The target is a pimeloyl-ACP methyl esterase BioG family protein from an unclassified Fusobacterium.

Target sequence (possibly a single domain): MGWSFGCWYLTKYLIDNSIKTDKAIAINGHSKTIGKYGIAPKMFNLTLDTLTYENLLKFYENMGIDREIFIPKRDFNSIKDELEIFGKNYKEMGNIFNFAFVGENDRIIPGKKQIRYWKENDISPYILQCEHYPFIQKDMFNTIIKRVQNELSK

Starting nanobody, numbered sequentially along the chain: QVQLQESGGGLVQAGGSLRLSCAASGTTGIIPPAGWYRQAPGKERELVASITRGGSTYYADSVKGRFTISRDNAKNTVYLQMNSLKPEDTAVYYCAVLELHGRLHGILALYWGQGTQVTVSS

Structure prediction before any mutation:
Amino acid sequence: MGWSFGCWYLTKYLIDNSIKTDKAIAINGHSKTIGKYGIAPKMFNLTLDTLTYENLLKFYENMGIDREIFIPKRDFNSIKDELEIFGKNYKEMGNIFNFAFVGENDRIIPGKKQIRYWKENDISPYILQCEHYPFIQKDMFNTIIKRVQNELSK
Amino acid sequence: QVQLQESGGGLVQAGGSLRLSCAASGTTGIIPPAGWYRQAPGKERELVASITRGGSTYYADSVKGRFTISRDNAKNTVYLQMNSLKPEDTAVYYCAVLELHGRLHGILALYWGQGTQVTVSS
């Protein structure tokens, strides 16, 4: 499953390696995450230009991800460099996802823009009452994992 | 690669208690969102309880008030305290975690333990 920019990286990986699948799953992301279906390019560049270790930690903390293990302070510059490289190498790609979950209240990759992406790719996404990272909410583990298990068992 | 080892299953009489443990290894961090599932013979695997990174819990109605999910982040271990056990609780119990791989780009991988048998005799 891809989440956020992980959806773009998963798309690139599958395309670059000529991998076909019928079980690719997207959560709050897709192959066109910067532009009309996602984050405005100016907002992405502003986010990169103003990124600090402290606001990166706060972002992950609000999502319930342990910042002490994922984002050591010594790694901040390499993480910022990865974001710069993402922006530099970014290109829009065609859809390779088979299933999608969209947080209706996602303000990082706006939920309405995600829904427009999926509609134009003839996919009916599962709409969730959540923000960008669903698993901060106690009911999302059951909701998402049950649906994923059902789709993977087909 | 994350690996999950369940322990603490066994045979117990109705009304008894068991504590299941799920030890995680090969993780990139503290235990991510985790859950306990169970599968009785001839039935589908069902969620019993789950816990968020922040400690918020969810329980299936059939176990609410009897079972408690918890975790110890220092040990990378998730627990399921099972009290007032009933014959209907007889199943193989599975631990599951949803690990985030990557920093700014996330691949979510669902990992399962091998299961531990819980048998509740009447």
């Amino acid at each position: 499953m891809g989440w956020s920019f992980g959806c773009w990286y998963l798309t690139k990986y599958l395309i670059d390696n000529s991998i076909k699948t019928d079980k690719a799953i997207a959560i709050n992301g897709h192959s066109k995450t910067i532009g009309k279906y996602g984050i405005a390019p100016k907002m992405f560049n502003l986010t990169l230009d103003t990124l600090t270790y402290e606001n990166l930690l706060k972002f992950y903390e609000n999502m319930g991800i342990d910042r002490e293990i994922f984002i050591p302070k010594r790694d901040f510059n390499s993480i910022k460099d990865e974001l710069e490289i993402f922006g530099k190498n970014y290109k829009e790609m065609g859809n390779i996802f088979n299933f999608a979950f969209v947080g209706e209240n996602d303000r990082i990759i706006p939920g309405k823009k995600q829904i427009r992406y999926w509609k134009e790719n003839d996919i009916s996404p599962y709409i969730l009452q959540c923000e960008h990272y669903p698993f901060i909410q106690k009911d999302m583990f059951n909701t998402i994992i049950k649906r994923v298990q059902n789709e993977l068992s087909k | 690669q994350v690996q999950l080892q369940e322990s603490g299953g066994g045979l117990v009489q109705a009304g008894g208690s068991l504590r299941l443990s799920c030890a995680a290894s090969g993780t990139t961090g503290i235990i991510p969102p985790a859950g306990w599932y169970r599968q009785a013979p001839g039935k589908e695997r069902e969620l019993v309880a789950s816990i968020t990174r922040g400690g918020s819990t969810y329980y299936a109605d059939s176990v609410k008030g009897r079972f408690t999910i918890s975790r110890d982040n220092a040990k990378n271990t998730v627990y399921l305290q099972m009290n007032s056990l009933k014959p209907e609780d007889t199943a193989v119990y599975y631990c599951a975690v949803l690990e985030l791989h990557g920093r700014l780009h996330g691949i979510l991988a669902l990992y399962w333990g091998q299961g531990t048998q819980v048998t509740v005799s009447s």

All structures and binding outcomes here are computational predictions, and none comes from an assay.

## Mutant 1: P32->I, R53->Q, Y58->W

For P32->I in CDR1 with R53->Q and Y58->W in CDR2, the predicted result is a gain in binding over the starting nanobody. P32 has no consistent contact, whereas I32 reaches target Y133 and F135, aromatic rings that suit a branched hydrocarbon. Q53 gives up arginine's salt bridge to target D66, and its backbone hydrogen-bonds to target E68. W58 keeps tyrosine's contact with target K138 but not with N142. The new hydrophobic contact may help, though no mutation is tested alone. All three carry forward as the working design.

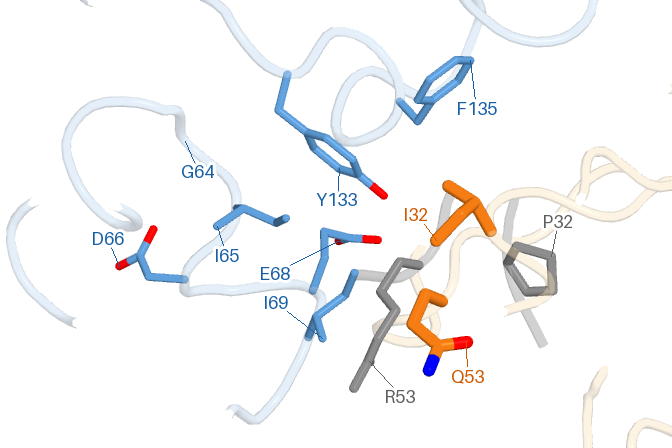
R53->Q and P32->I near target D66, E68, Y133 and F135, with old side chains gray, new ones orange and target residues blue. Only one of the repeated predictions is pictured each time, with dashes for its possible hydrogen bonds; the text goes by what most predictions agree on, which may be fewer bonds.

## Mutant 2: G54->N, L98->W

Carrying G54->N in CDR2 and L98->W in CDR3, the binder is predicted to bind more weakly than the working design. W98 retains leucine's contacts with target F135 and F141 and extends to M1, I144 and I145. N54, however, loses glycine's backbone hydrogen bond to target E68 and only grazes G64. The loop may need glycine's flexibility, or the indole may be too bulky. Neither mutation is kept.

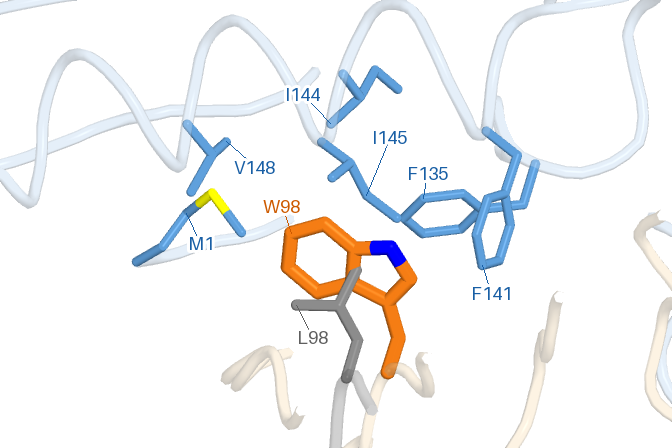
L98->W among target M1, F135, F141, I144 and I145.

## Mutant 3: P33->A, G35->E

Set against the working design, the CDR1 mutant P33->A, G35->E has far inferior predicted binding. The binder's P33 lies against both target F135 and F141, while alanine reaches only F141. E35 makes more contact with that ring than glycine does, but placing a carboxylate against a nonpolar surface is probably costly. Both are discarded.

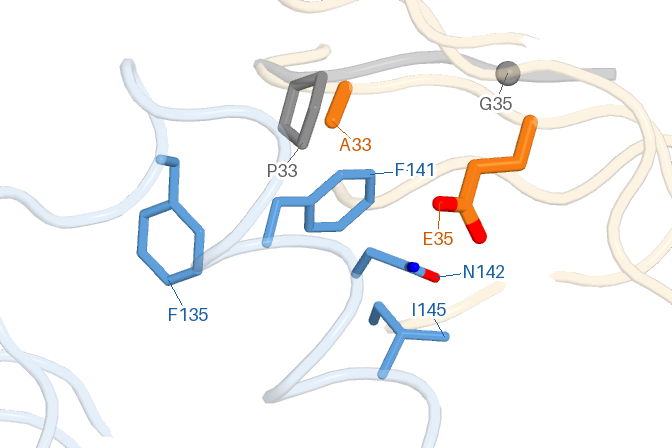
P33->A and G35->E beside target F135, F141, N142 and I145.

## Mutant 4: Q53->R, L108->I

With Q53->R in CDR2 and L108->I in CDR3, the prediction is a gain over the working design. The restored arginine keeps the backbone hydrogen bond to target E68, and its long side chain now rests against that residue and bonds to its backbone. I108 has the same partners as leucine: a backbone pairing with target M1 and nonpolar contact with M1, W3 and F135. The visible change is thus at position 53, although isoleucine's preference for an extended backbone could also help. Both join the working design.

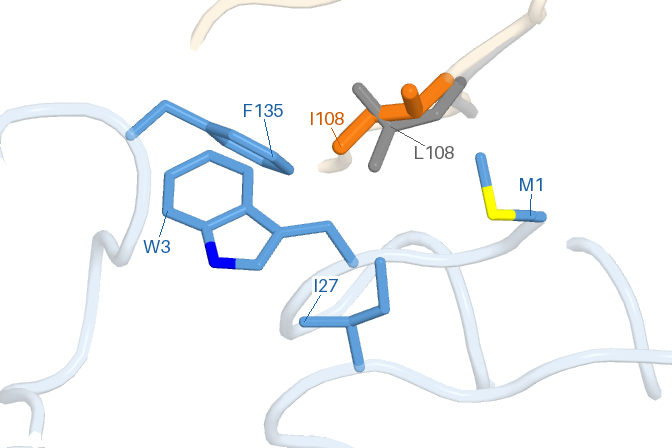
L108->I against target M1, W3, I27 and F135.

## Mutant 5: I32->L, G54->R, G106->S

Carrying I32->L, G54->R and the CDR3 mutation G106->S, the binder forms a much weaker predicted interaction than the working design. L32 loses isoleucine's hold on target F135. R54, like asparagine earlier, loses the backbone bond to target E68. S106 preserves glycine's backbone pairing with target W3 and adds a hydrogen bond to the backbone of target G6, but the binder's R103 lets go of target Y60 and D75. Any of the three could be responsible, and none is kept.

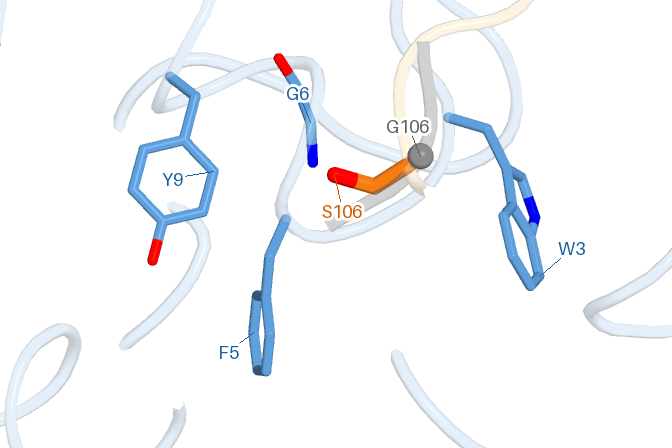
G106->S next to target W3, F5, G6 and Y9.

## Mutant 6: S56->Q, G106->S

The mutant combining S56->Q in CDR2 with G106->S is predicted to be far inferior to the working design. Position 56 only skims the target with either side chain. S106 again bonds to the backbone of target G6, and the binder's R103 again loses its hydrogen bond to target Y60 and its salt bridge to D75. The repeat suggests that even a small side chain at 106 displaces CDR3, though serine is not tested alone. The working design stands.

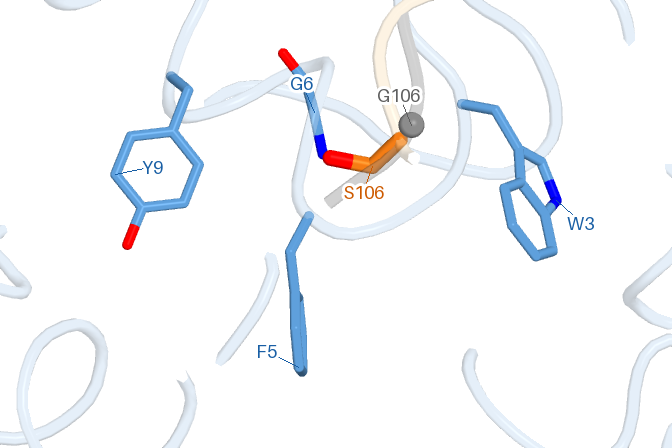
G106->S with target W3, F5, G6 and Y9.

## Mutant 7: P33->V, I107->G

For P33->V with I107->G in CDR3, the computed result is a large loss relative to the working design. Valine, like alanine, keeps target F141 but misses F135. G107 gives up isoleucine's contact with target G6 and merely brushes M1. Removing that side chain probably both uncovers nonpolar surface and loosens the loop. Both mutations are dropped.

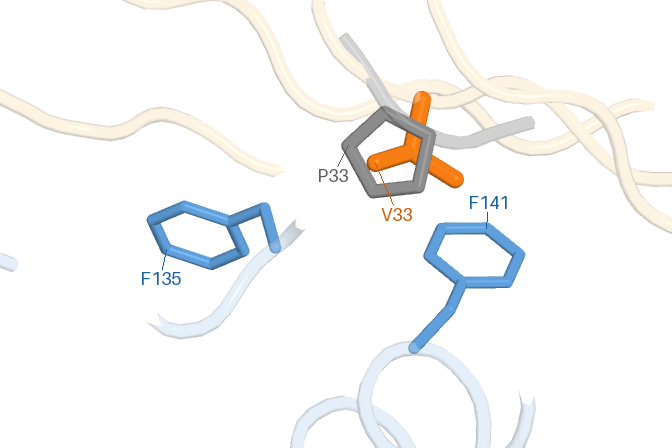
P33->V facing target F135 and F141.

## Mutant 8: P33->I

Carrying P33->I alone, the binder is expected to bind more weakly than the working design. Isoleucine also touches target F141 without F135, and in CDR2 the binder's R53 loses its bond to the backbone of target E68. Hydrophobicity alone seems insufficient here: proline's ring probably sets a loop shape that meets both phenylalanines. P33 stays.

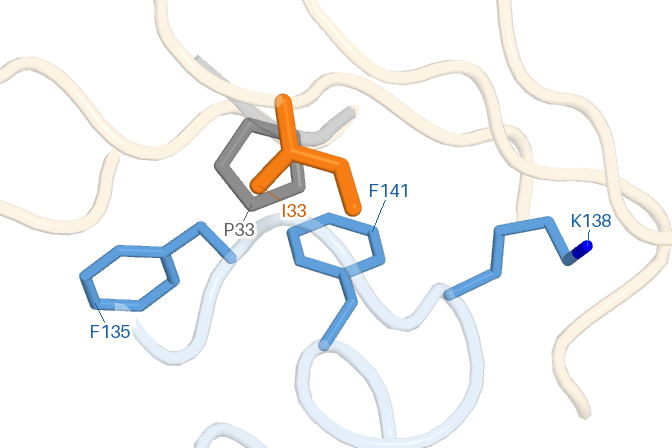
P33->I near target F135, K138 and F141.

## Mutant 9: G106->I

Set against the working design, G106->I gives far inferior modelled binding. The backbone pairing with target W3 survives, and isoleucine adds contacts with target F5, G6 and Y9. Yet the binder's H105 loses target Y9, and R103 loses Y60 and D75, as it does with serine. This single mutation shows that position 106 matters, most likely because the loop sits too close to the target helix to fit a side chain. G106 stays.

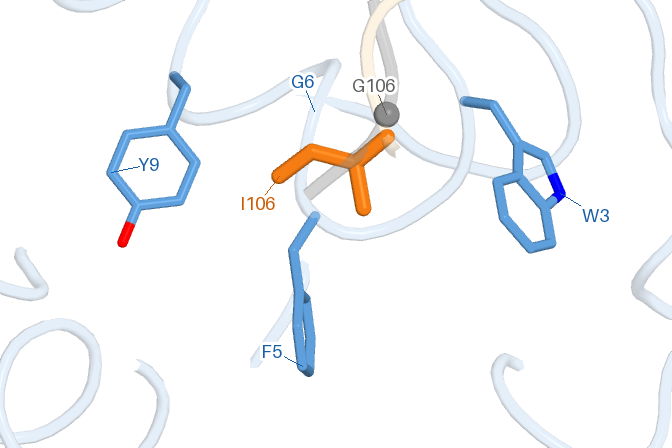
G106->I against target W3, F5, G6 and Y9.

## Mutant 10: P33->W, L98->Y, L104->Y

With P33->W and the CDR3 mutations L98->Y and L104->Y, predicted binding falls far below that of the working design. W33 gains a hydrogen bond to target N142 and Y98 gains contact with target M1, but both lose F135. Y104 adds target Y60 to leucine's partners, I79 and L83. The binder's framework residues Y37 and L47 lose target F141, suggesting that the larger rings push the surfaces apart. None is retained.

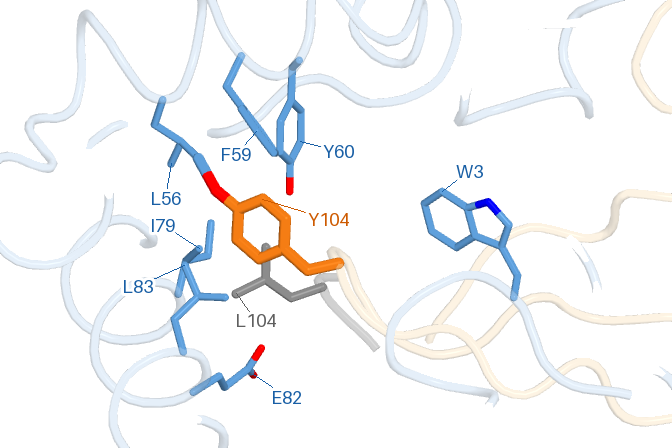
L104->Y among target L56, F59, Y60, I79 and L83.

## Mutant 11: T52->K, G106->A

Carrying T52->K in CDR2 and G106->A, the binder is predicted to bind far more weakly than the working design. No reliable bound arrangement emerges, so the new contacts are unknown. T52 sits against target K138, where another lysine could be repelled, and alanine adds bulk at the apparently tight position 106. Both explanations are tentative, and both mutations are dropped.

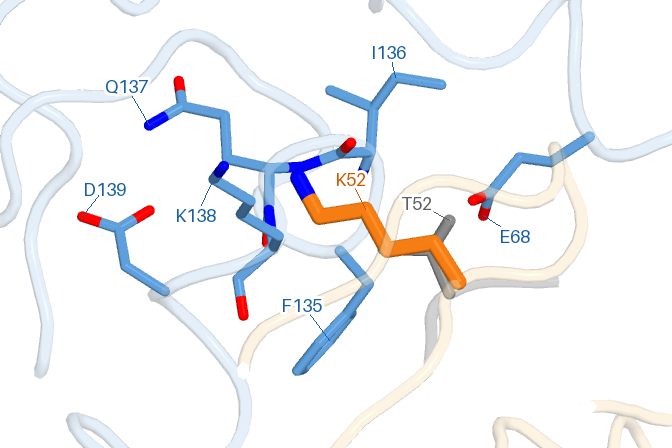
T52->K laid onto the working design's pose, near target E68, K138 and D139.

## Mutant 12: G35->M, I108->F

The G35->M, I108->F mutant is computed to be far inferior to the working design. M35 finds no lasting target contact, while F108 keeps the same partners as isoleucine. The losses lie nearby: the binder's I32 and P33 leave target F135, and Y37 leaves F141. Extra bulk at either mutated position may shift CDR1 off this aromatic patch. Neither is kept.

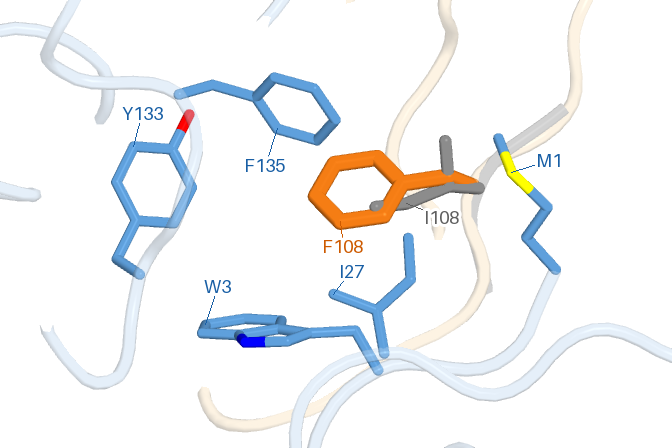
I108->F beside target M1, W3, I27 and F135.

## Mutant 13: L100->F

For L100->F in CDR3, the predicted result is a loss relative to the working design. Phenylalanine keeps leucine's contact with target W3 and adds I69, while the binder's T52 loses target K138. These small changes do not clearly explain the result. L100 stays.

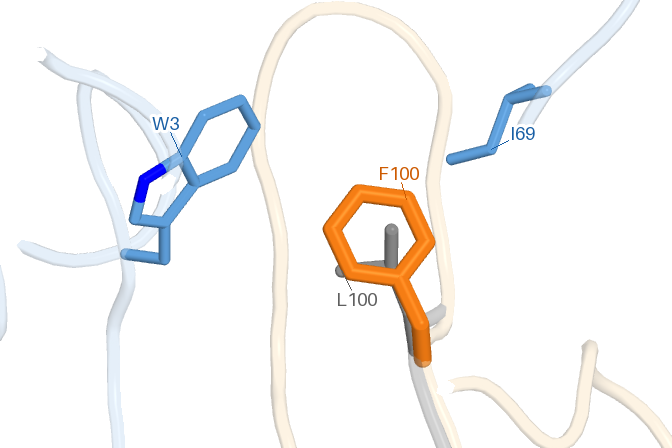
L100->F with target W3 and I69.

## Mutant 14: P33->D, A96->H, R103->L

Carrying P33->D and the CDR3 mutations A96->H and R103->L, the binder has a much weaker predicted interaction than the working design. D33 loses target F135 and scarcely reaches F141. H96 presses on target F141, which the binder's Y37, L47 and S50 all lose. L103 finds target Y60, I69 and I71, but cannot replace arginine's salt bridges to target D75 and E82 or its hydrogen bond to S78. Both the aromatic and acidic patches are disturbed, so the cause cannot be singled out. All three are discarded.

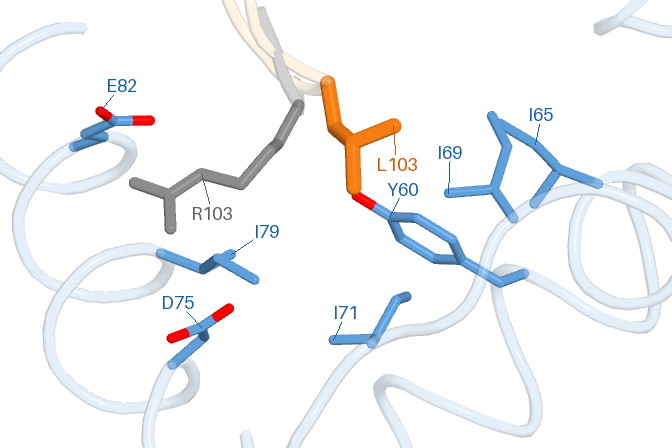
R103->L among target Y60, I69, I71, D75 and E82.

## Mutant 15: L104->F, I108->L, L110->W

Set against the working design, the CDR3 mutant L104->F, I108->L, L110->W has inferior predicted binding. F104 adds target L56 and Y60, W110 extends from target I145 to M1 and F141, and L108 keeps isoleucine's partners. Meanwhile the binder's L98 loses target F141, and R103 loses its backbone bond to target Y60. The larger rings may be displacing their neighbors. None carries forward.

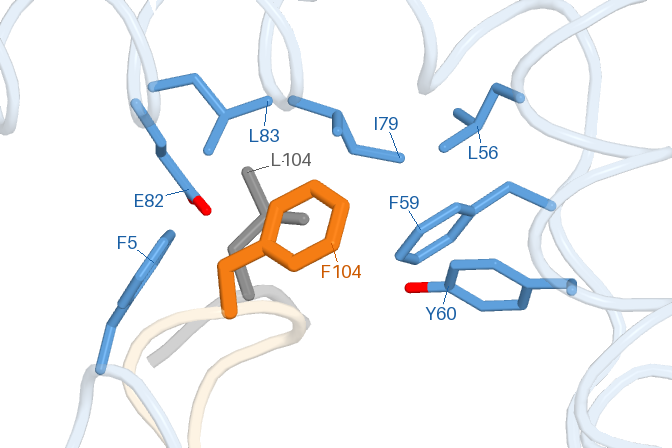
L104->F among target L56, Y60, I79 and L83.

## Mutant 16: W58->N

With W58->N in CDR2, the prediction is a gain over the working design. Asparagine touches target K138 just as tryptophan does, and the binder's L47 loses target F141, so the contacts do not account for the gain. A small polar amide may simply suit the charged surroundings of target K138 and D139 better than an indole. N58 is kept.

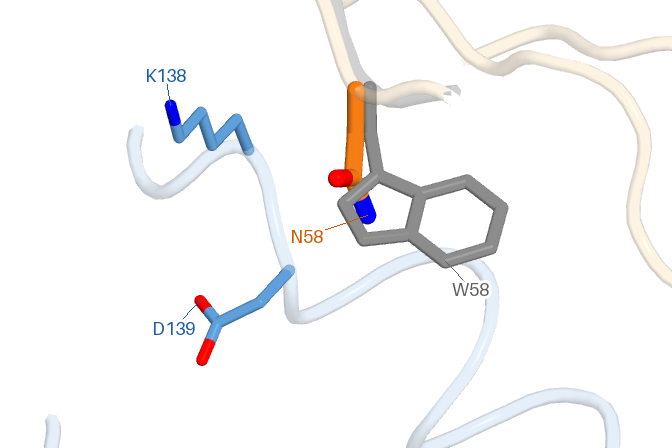
W58->N beside target K138 and D139.

## The resulting design

Mutant 16 is the best design overall, with a confidently modelled interface and far better predicted binding than the start. Its net mutations are P32->I, Y58->N and L108->I.

Final sequence: QVQLQESGGGLVQAGGSLRLSCAASGTTGIIIPAGWYRQAPGKERELVASITRGGSTNYADSVKGRFTISRDNAKNTVYLQMNSLKPEDTAVYYCAVLELHGRLHGIIALYWGQGTQVTVSS

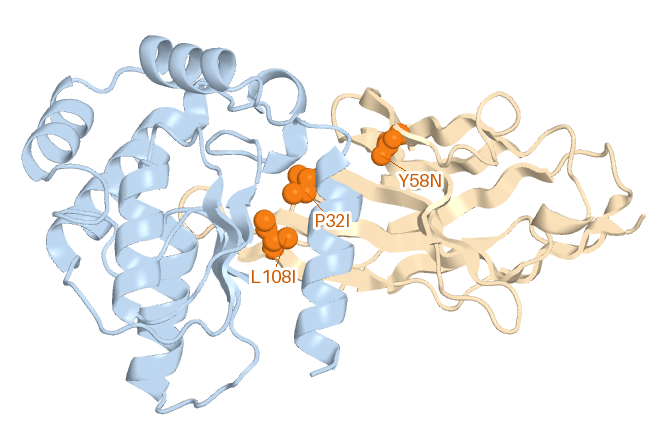
The final complex, with the target pale blue, the binder pale orange and side chains that differ from the start as orange spheres.

## What the target wants

The predictions favor compact nonpolar side chains around target F135 and F141, supplied by the binder's I32, P33, L98 and I108, with framework Y37 contacting F141 and hydrogen-bonding to N142. Proline at 33 is the only residue tried there that meets both rings.

In CDR3, they favor backbone pairing of the binder's G106 and I108 with target W3 and M1, with no side chain at 106. Aliphatic residues at 100, 104, 107 and 110 cover nearby nonpolar surface, and R103 supplies a positive charge for target E82. In CDR2, the preferred arrangement has R53 and G54 bonding to target E68, and a small polar residue at 58 beside target K138.

The predictions disfavor replacing the binder's P33 or G106, and swapping CDR3 aliphatics for aromatics, although only L100->F tests such a swap alone. Side chains at 35 or 54, lysine at 52 and removal of R103 also look risky, on evidence from combined mutations only. Extra contacts are a poor guide on this target, since they often come at the expense of existing ones.